# Designing an antibody Fv against a DUF1934 protein

The target was a DUF1934 domain-containing protein from Bacillaceae: MSNQVLNVDISVDTEIKDPNGTEEVISRQEKGSYIQRGSLHLIKYKEEMEEVGVVHTTVIITGEKITLKREGPVKMHQVFRIGANTESIYRHPYGQFRMETRTNRMEYYKGEGNRSGKIFIQYEVVLNEDEPREHTLEMKFKEEDA

The starting Fv, numbered sequentially along each chain, was: VH: QVQLKQSDAELVKPGASVKISCKASGYDYIDYLMHWVKQKPEQGLDWIGYILLIFLYIKYNEKFKDKVTLTADKSSSTASMHLNSLTSEDSAVYFCKREEGHYFYWGQGTTLTVSS VL: DILMTQSHKFMSTSVGDRVSITCKASQDIGNLLAWYQQKPGRSPKVLIYSATNRYTGVPDRFTGSGSGTDFTLTISNVQSEDLTDYFCQQLVVNPVTFGVGTKLELK

Predicted starting complex, target first:
Amino acid sequence: MSNQVLNVDISVDTEIKDPNGTEEVISRQEKGSYIQRGSLHLIKYKEEMEEVGVVHTTVIITGEKITLKREGPVKMHQVFRIGANTESIYRHPYGQFRMETRTNRMEYYKGEGNRSGKIFIQYEVVLNEDEPREHTLEMKFKEEDA
Amino acid sequence: QVQLKQSDAELVKPGASVKISCKASGYDYIDYLMHWVKQKPEQGLDWIGYILLIFLYIKYNEKFKDKVTLTADKSSSTASMHLNSLTSEDSAVYFCKREEGHYFYWGQGTTLTVSS
Amino acid sequence: DILMTQSHKFMSTSVGDRVSITCKASQDIGNLLAWYQQKPGRSPKVLIYSATNRYTGVPDRFTGSGSGTDFTLTISNVQSEDLTDYFCQQLVVNPVTFGVGTKLELK
């Protein structure tokens, strides 16, 4: 089992289809770290805001599930597992959103030399028992150029 | 520091449609609620709805759901509100309000006048 | 829906006085209430969040108190620029609702 720590550039693209089929894409570019300890893979990054503070994101990749954990001025613990309906709370200072995640497809690929990788997840999100929305998340990481 | 700039005042005829925009400047963040609020002269504020940007989750006040469509475009940092089938009852000042953490940012307001 | 009631639409005062503006929620909202000031032709300006916390840059003569269903905005040493509209907002549930406002005017 290899152990590895890389400084990485991270792109996160989330495509969301509303119930009427309209598609929107939310894209982010971040810097962070990739950490491998045996079969455990972690991606960590942060989003800094001048006034509200810092959101710390950890993506935890195991053979059977992927967990997206966000902490700071908001809190979220989203679990992706094929064929499962997982529950979590998205905590915002002025509200809690009960979130159901139904994972339809989940893939994790490593690039050449283990210096890059890609996560691909297709899932539905139901917030507060409202209508489901289809999500496609693509997260890519690549070792920073020296 | 986030600043919200709304589109200019509109004068429109009954039956038309209008789009009011709200462009954000400052830092880039996705965990905010963008609210829209209506204020008629000498009256209180009516909440229209919001977008929770991270999920593009839209919640409407039921009284506005057939009047209003909310959208957001992350690439241009712009939220928009489309009002259809305008009547004189839609004449008001409309505000966007960005809520993140304990911080509230208000646009300057857009005056809509529906006149025959 | 949570109804936010401000029992006085108008209140008269003098510069230098102490005035209290009330807001009642139709059900328990804990401390999830904000107070706003709005001058004519301007957008609302937040004064108090979470019922008691003064927003950045707000003078210390503005004080929020209460929890549950009964909330108060107190203005000590009223200044001439304070003679304007004040309203509350609950932040707990949709639809988000506002009080109709209290206009503070010169006696």

All structures and effects described here are unverified predictions from a structural model, not measurements.

## The heavy-chain CDR-H1 and CDR-H2 loops

In the first round, mutating heavy Ile58 to Asp likely favored complex formation. This CDR-H2 isoleucine had only grazed target Arg133, whereas the aspartate formed a salt bridge with it. The backbone of nearby heavy Leu56 also gained a hydrogen bond to that arginine. Pairing the charge seemed to outweigh some lost packing on target Ile26, Arg28 and Met76. The variant became the reference, the design against which the next mutations were judged.

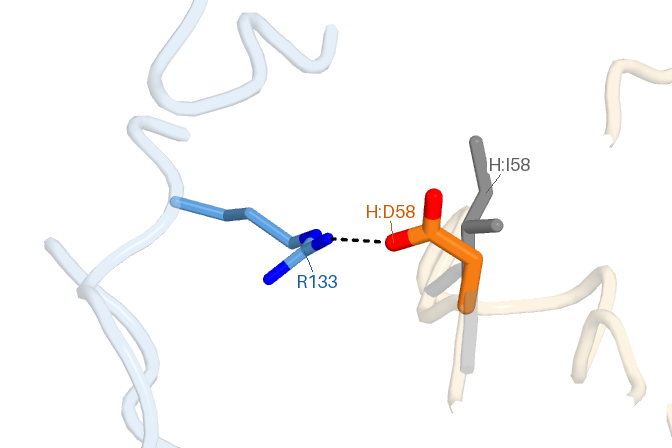
Heavy Ile58 to Asp beside target Arg133, with the old side chain gray, the new one orange and the target blue. Only one of the repeated predictions is pictured each time, with dashes for its possible hydrogen bonds; only those that persist from model to model count as bonds in the text.

The second round combined heavy Tyr32 to Arg with heavy Tyr50 to Leu, and the reference was predicted to be the better binder by far. Tyr50 had packed on target Phe97, and Tyr32 had brushed target His92. Neither replacement held a steady contact, and CDR-H3 lost hydrogen bonds to target Tyr94 and Glu51. Leucine may have been too short to reach Phe97, but the two mutations could not be judged separately.

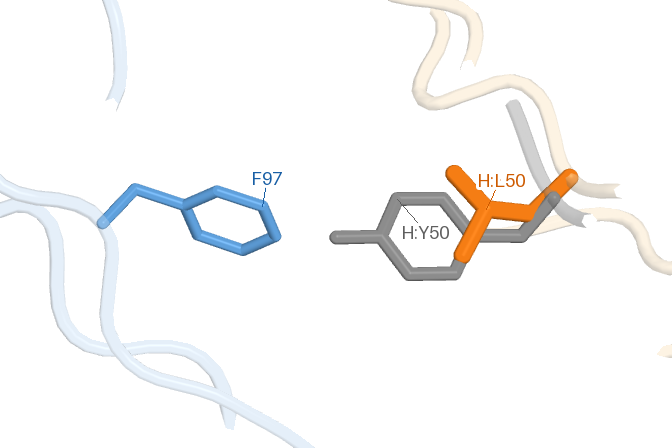
Heavy Tyr50 to Leu, shown with target Phe97.

## The light-chain loops

When light Ile29 to Val and light Val92 to Asn were introduced together, the modelled complex was tighter. Neither position, in CDR-L1 and CDR-L3 respectively, touched the target steadily before or after. Elsewhere, light Leu32 gained packing on target Tyr94 and heavy Lys74 on target Ile26, while heavy Glu99 lost its packing on target His92. Any benefit was presumably indirect and could not be assigned to either mutation alone. Both entered the reference.

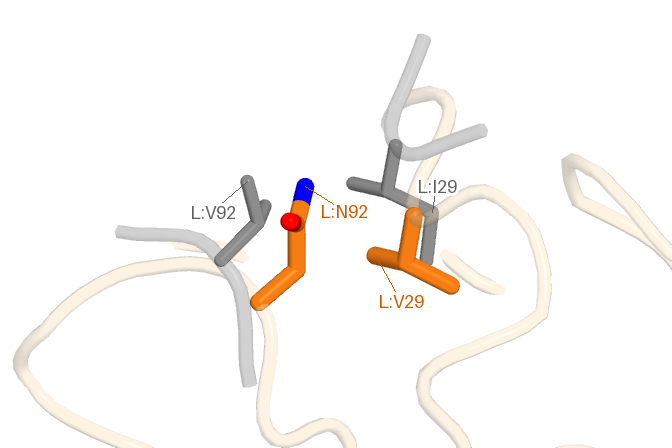
Light Ile29 to Val and light Val92 to Asn, with no target residue close enough to draw.

With light Leu91 to Val, the binder was predicted to underperform the reference. The CDR-L3 leucine had packed on target Tyr94, but valine, a carbon shorter, hardly reached it. Heavy His102 also stopped packing on that tyrosine. The two chains enclosed the ring together, so shortening one side chain probably loosened the whole arrangement.

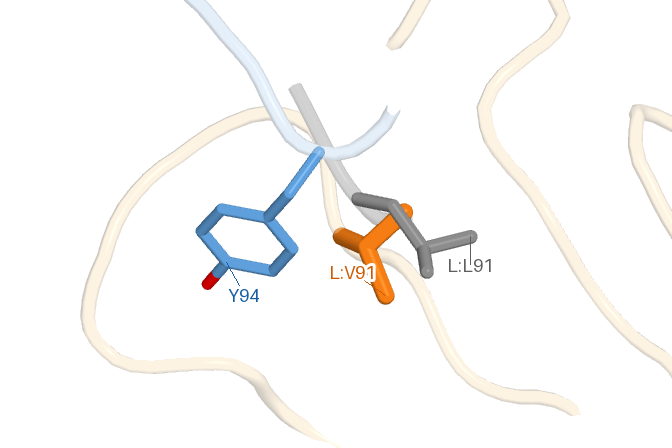
Light Leu91 to Val, shown with target Tyr94.

## The tip of CDR-H2

Mutating heavy Phe55 to Tyr was predicted to disfavor complex formation strongly. The phenylalanine had lain against target Tyr90, Met99 and Leu127, a largely hydrophobic patch on the strands. The variant could not be placed reliably on the target, so its contacts were unknown. Tyrosine adds only a hydroxyl, but that group needs both room and a hydrogen-bond partner, and this patch may have offered neither.

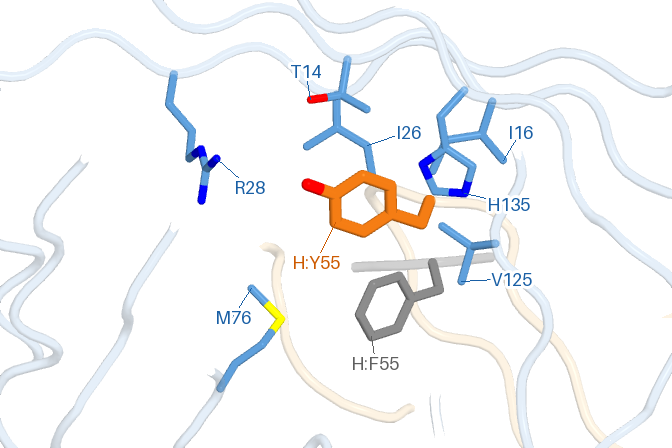
Heavy Phe55 to Tyr, laid onto the reference pose near target residues including Ile16, Ile26, Met76, Val125 and His135.

Between the reference and the heavy Ile54 to Ser variant, the reference was expected to bind far better. Isoleucine had packed on target Tyr90. With serine, the Fv adopted a different pose, in which the new residue just skimmed target Lys69. A small polar side chain cannot cover an aromatic ring as isoleucine does, and this packing may have helped fix the binder's orientation.

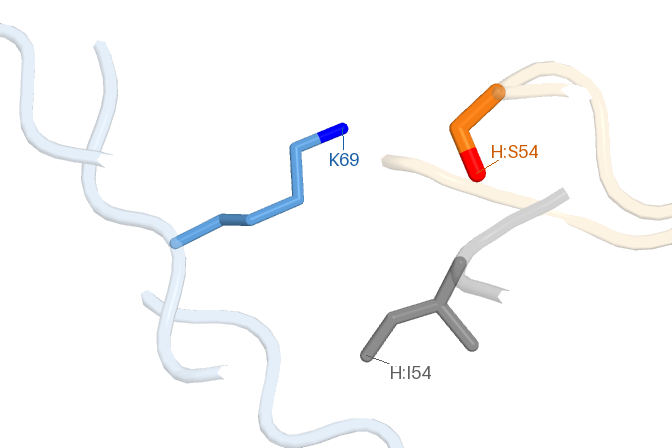
Heavy Ile54 to Ser near target Lys69, with the old binder laid onto the new pose.

## Around target His92, Tyr94 and Phe97

When heavy Gly101 to Ser was introduced in CDR-H3, the predicted complex was weaker. Glycine had sat in light contact with target Val52, His92, Pro93 and Tyr94. Serine added only a faint touch on target Pro73, while neighboring heavy His102 lost both its hydrogen bond and its packing with target Tyr94. Even a small side chain here apparently displaced the next residue.

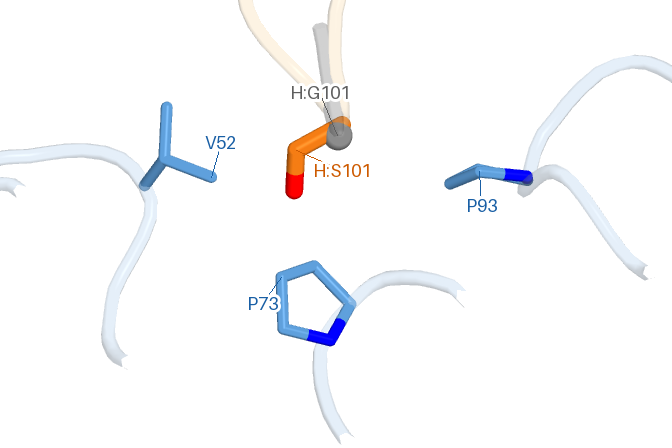
Heavy Gly101 to Ser among target Val52, Pro73 and Pro93.

The next round assessed heavy Tyr50 to Asp, and the binder was predicted to fall far short of the reference. The tyrosine had packed on target Phe97, and no dependable pose emerged without it. Aspartate would put a short, charged group beside a nonpolar ring. Since hydrophobic leucine had also lost this contact, the size and aromatic face of tyrosine probably both mattered.

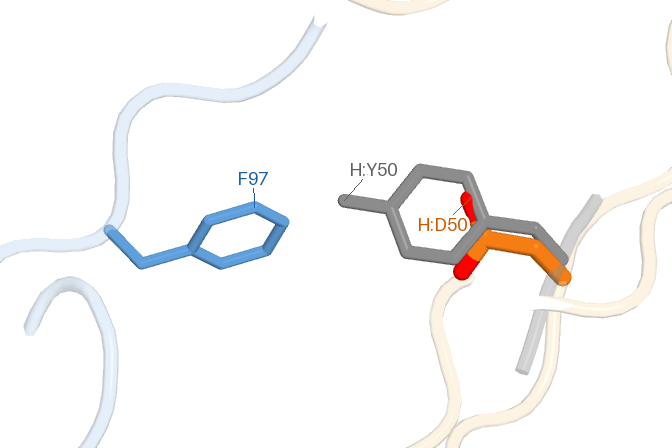
Heavy Tyr50 to Asp, laid onto the reference pose beside target Phe97.

Mutating heavy Leu33 to Val likely disfavored complex formation by a wide margin. Both side chains packed on target His92, so the direct contact did not explain the result. However, heavy Tyr50 came off target Phe97, and heavy Ile54 came off target Tyr90. The longer leucine in CDR-H1 may have supported CDR-H2 in its binding position.

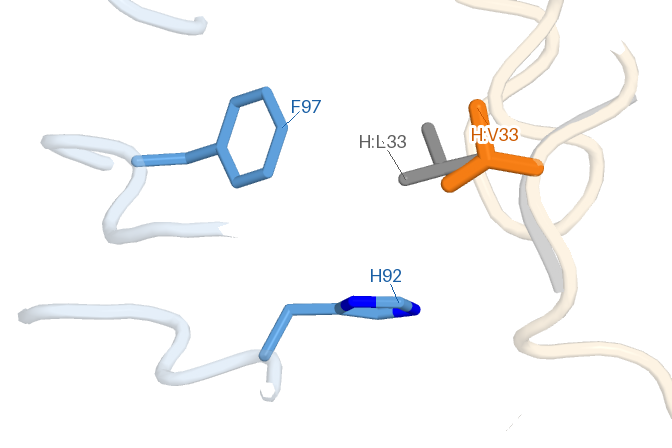
Heavy Leu33 to Val, shown with target His92 and Phe97.

Of the reference and the heavy Tyr32 to Asn variant, the better predicted binder was the reference, by a large margin. The tyrosine's slight contact with target His92 disappeared, as did the packing of heavy Ile54 on target Tyr90 and heavy Lys74 on target Ile26. Heavy Asp31 moved clear of the like charge on target Glu47, but that did not compensate. Tyr32 perhaps served mainly to shape CDR-H1, which would also fit the earlier arginine variant.

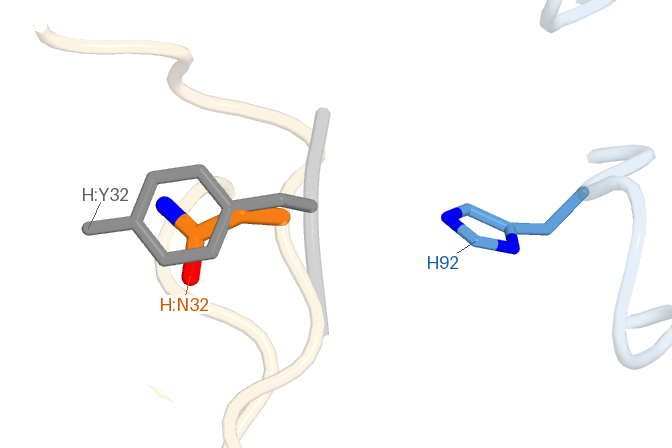
Heavy Tyr32 to Asn, shown with target His92.

With heavy Gly101 to Pro, the modelled complex was much weaker. Proline packed on target Val52, Pro73 and Pro93, making firmer contact than glycine had. Yet heavy Leu33 lost its packing on target His92, and heavy His102 traded its hydrogen bond to target Tyr94 for one involving the backbone. Serine had disturbed that same bond, suggesting that the loop needed glycine's small size or backbone freedom more than extra packing.

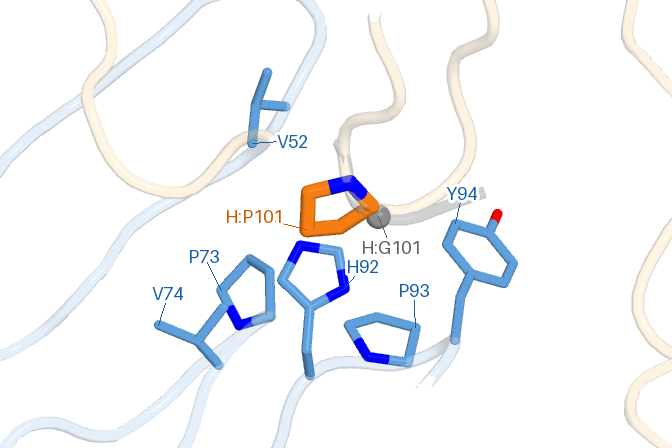
Heavy Gly101 to Pro among target Val52, Pro73, Val74, His92, Pro93 and Tyr94.

## Heavy Tyr29 and other target-facing residues

Heavy Tyr29 to Phe was assessed together with light Leu32 to Ile, and the binder was predicted to do far worse than the reference. Tyr29 had packed on target Met49 and Val52, and Leu32 on target Tyr94. The variant had no convincing pose. Although both mutations looked conservative, one removed a hydroxyl and the other moved a branch closer to the backbone. Either could have spoiled a close fit.

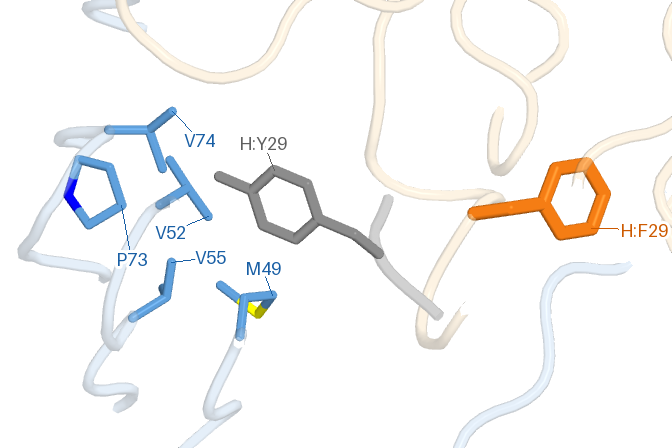
Heavy Tyr29 to Phe, laid onto the reference pose near target Met49, Val52, Val55, Pro73 and Val74.

Pairing heavy Tyr29 to Met with heavy Lys59 to Asn likely disfavored complex formation severely. Again the binder's position was too uncertain to show new contacts. Flexible methionine replaced the ring that had rested on target Met49 and Val52, and neutral asparagine could not preserve lysine's salt bridge with target Asp130. Tyr29 was common to both of these pairs, but it was never mutated alone, so its importance remained an inference.

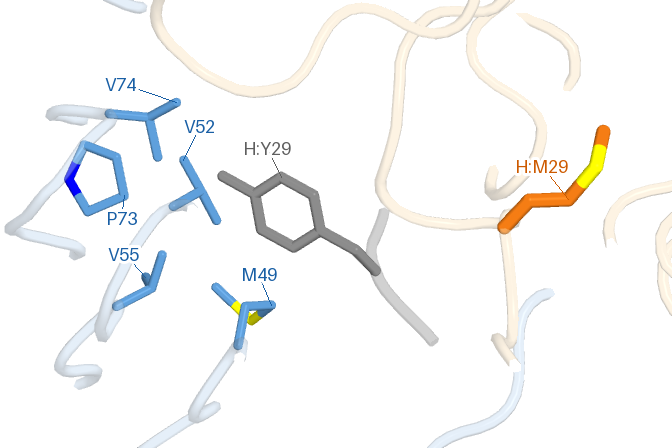
Heavy Tyr29 to Met, laid onto the reference pose near target Met49, Val52, Val55, Pro73 and Val74.

## The CDR-L3 backbone

Of the reference and the light Pro95 to Ser variant, the better predicted binder was the variant. Neither proline nor serine contacted the target steadily. Nearby light Val93, however, gained packing on target Tyr94 and a hydrogen bond between their backbones. Removing proline's ring may have freed the loop to approach the target. Heavy Asp31 also moved clear of target Glu47, although heavy Tyr57 lost its hydrogen bond to target Asp130. The mutation was kept.

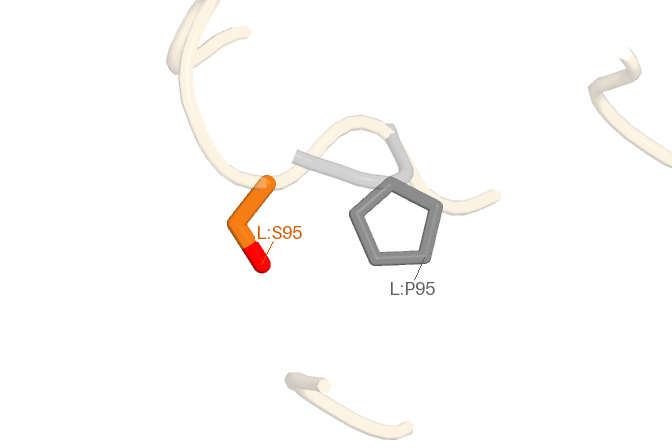
Light Pro95 to Ser, with no target residue near enough to draw.

## The whole interface

The best design carried heavy Ile58 to Asp, light Ile29 to Val, light Val92 to Asn and light Pro95 to Ser. Its interface was modelled with confidence, and it was predicted to bind far better than the starting Fv.

Its sequence was: VH: QVQLKQSDAELVKPGASVKISCKASGYDYIDYLMHWVKQKPEQGLDWIGYILLIFLYDKYNEKFKDKVTLTADKSSSTASMHLNSLTSEDSAVYFCKREEGHYFYWGQGTTLTVSS VL: DILMTQSHKFMSTSVGDRVSITCKASQDVGNLLAWYQQKPGRSPKVLIYSATNRYTGVPDRFTGSGSGTDFTLTISNVQSEDLTDYFCQQLNVNSVTFGVGTKLELK

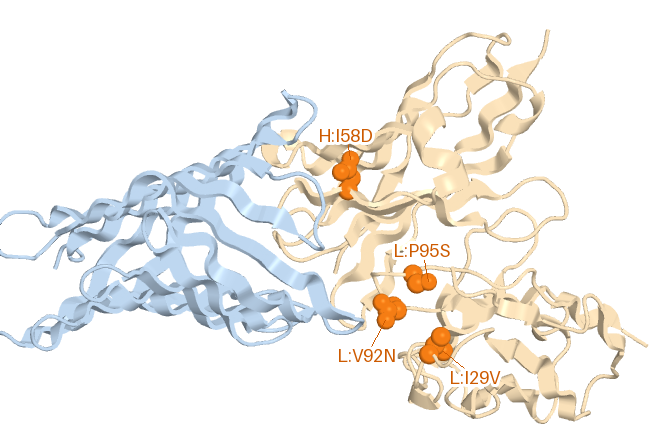
The final complex, with the target pale blue, the binder pale orange and side chains that differ from the start as orange spheres.

The predictions favored hydrophobic coverage of the target's strands. Heavy Phe55 lay on the patch around target Tyr90, Met99 and Leu127, with heavy Ile54 also on Tyr90 and aromatic heavy Tyr50 on target Phe97. At the edge, they favored an acidic heavy residue 58 opposite target Arg133. Heavy Asp31 paired with target Arg70, though that position was never varied.

On the target's loops, Tyr94 appeared best served by heavy His102 and a full-length leucine at light 91. Glycine at heavy 101 and serine at light 95 were favored, probably for the loop shapes they allowed. Heavy Tyr32 and Leu33 seemed to provide support near target His92. With less certainty, the results also argued for keeping heavy Tyr29 against target Met49 and Val52.

The predictions disfavored adding polar groups to the hydrophobic contacts, shortening the packing leucines, and giving heavy 101 a side chain, even one that made new contacts.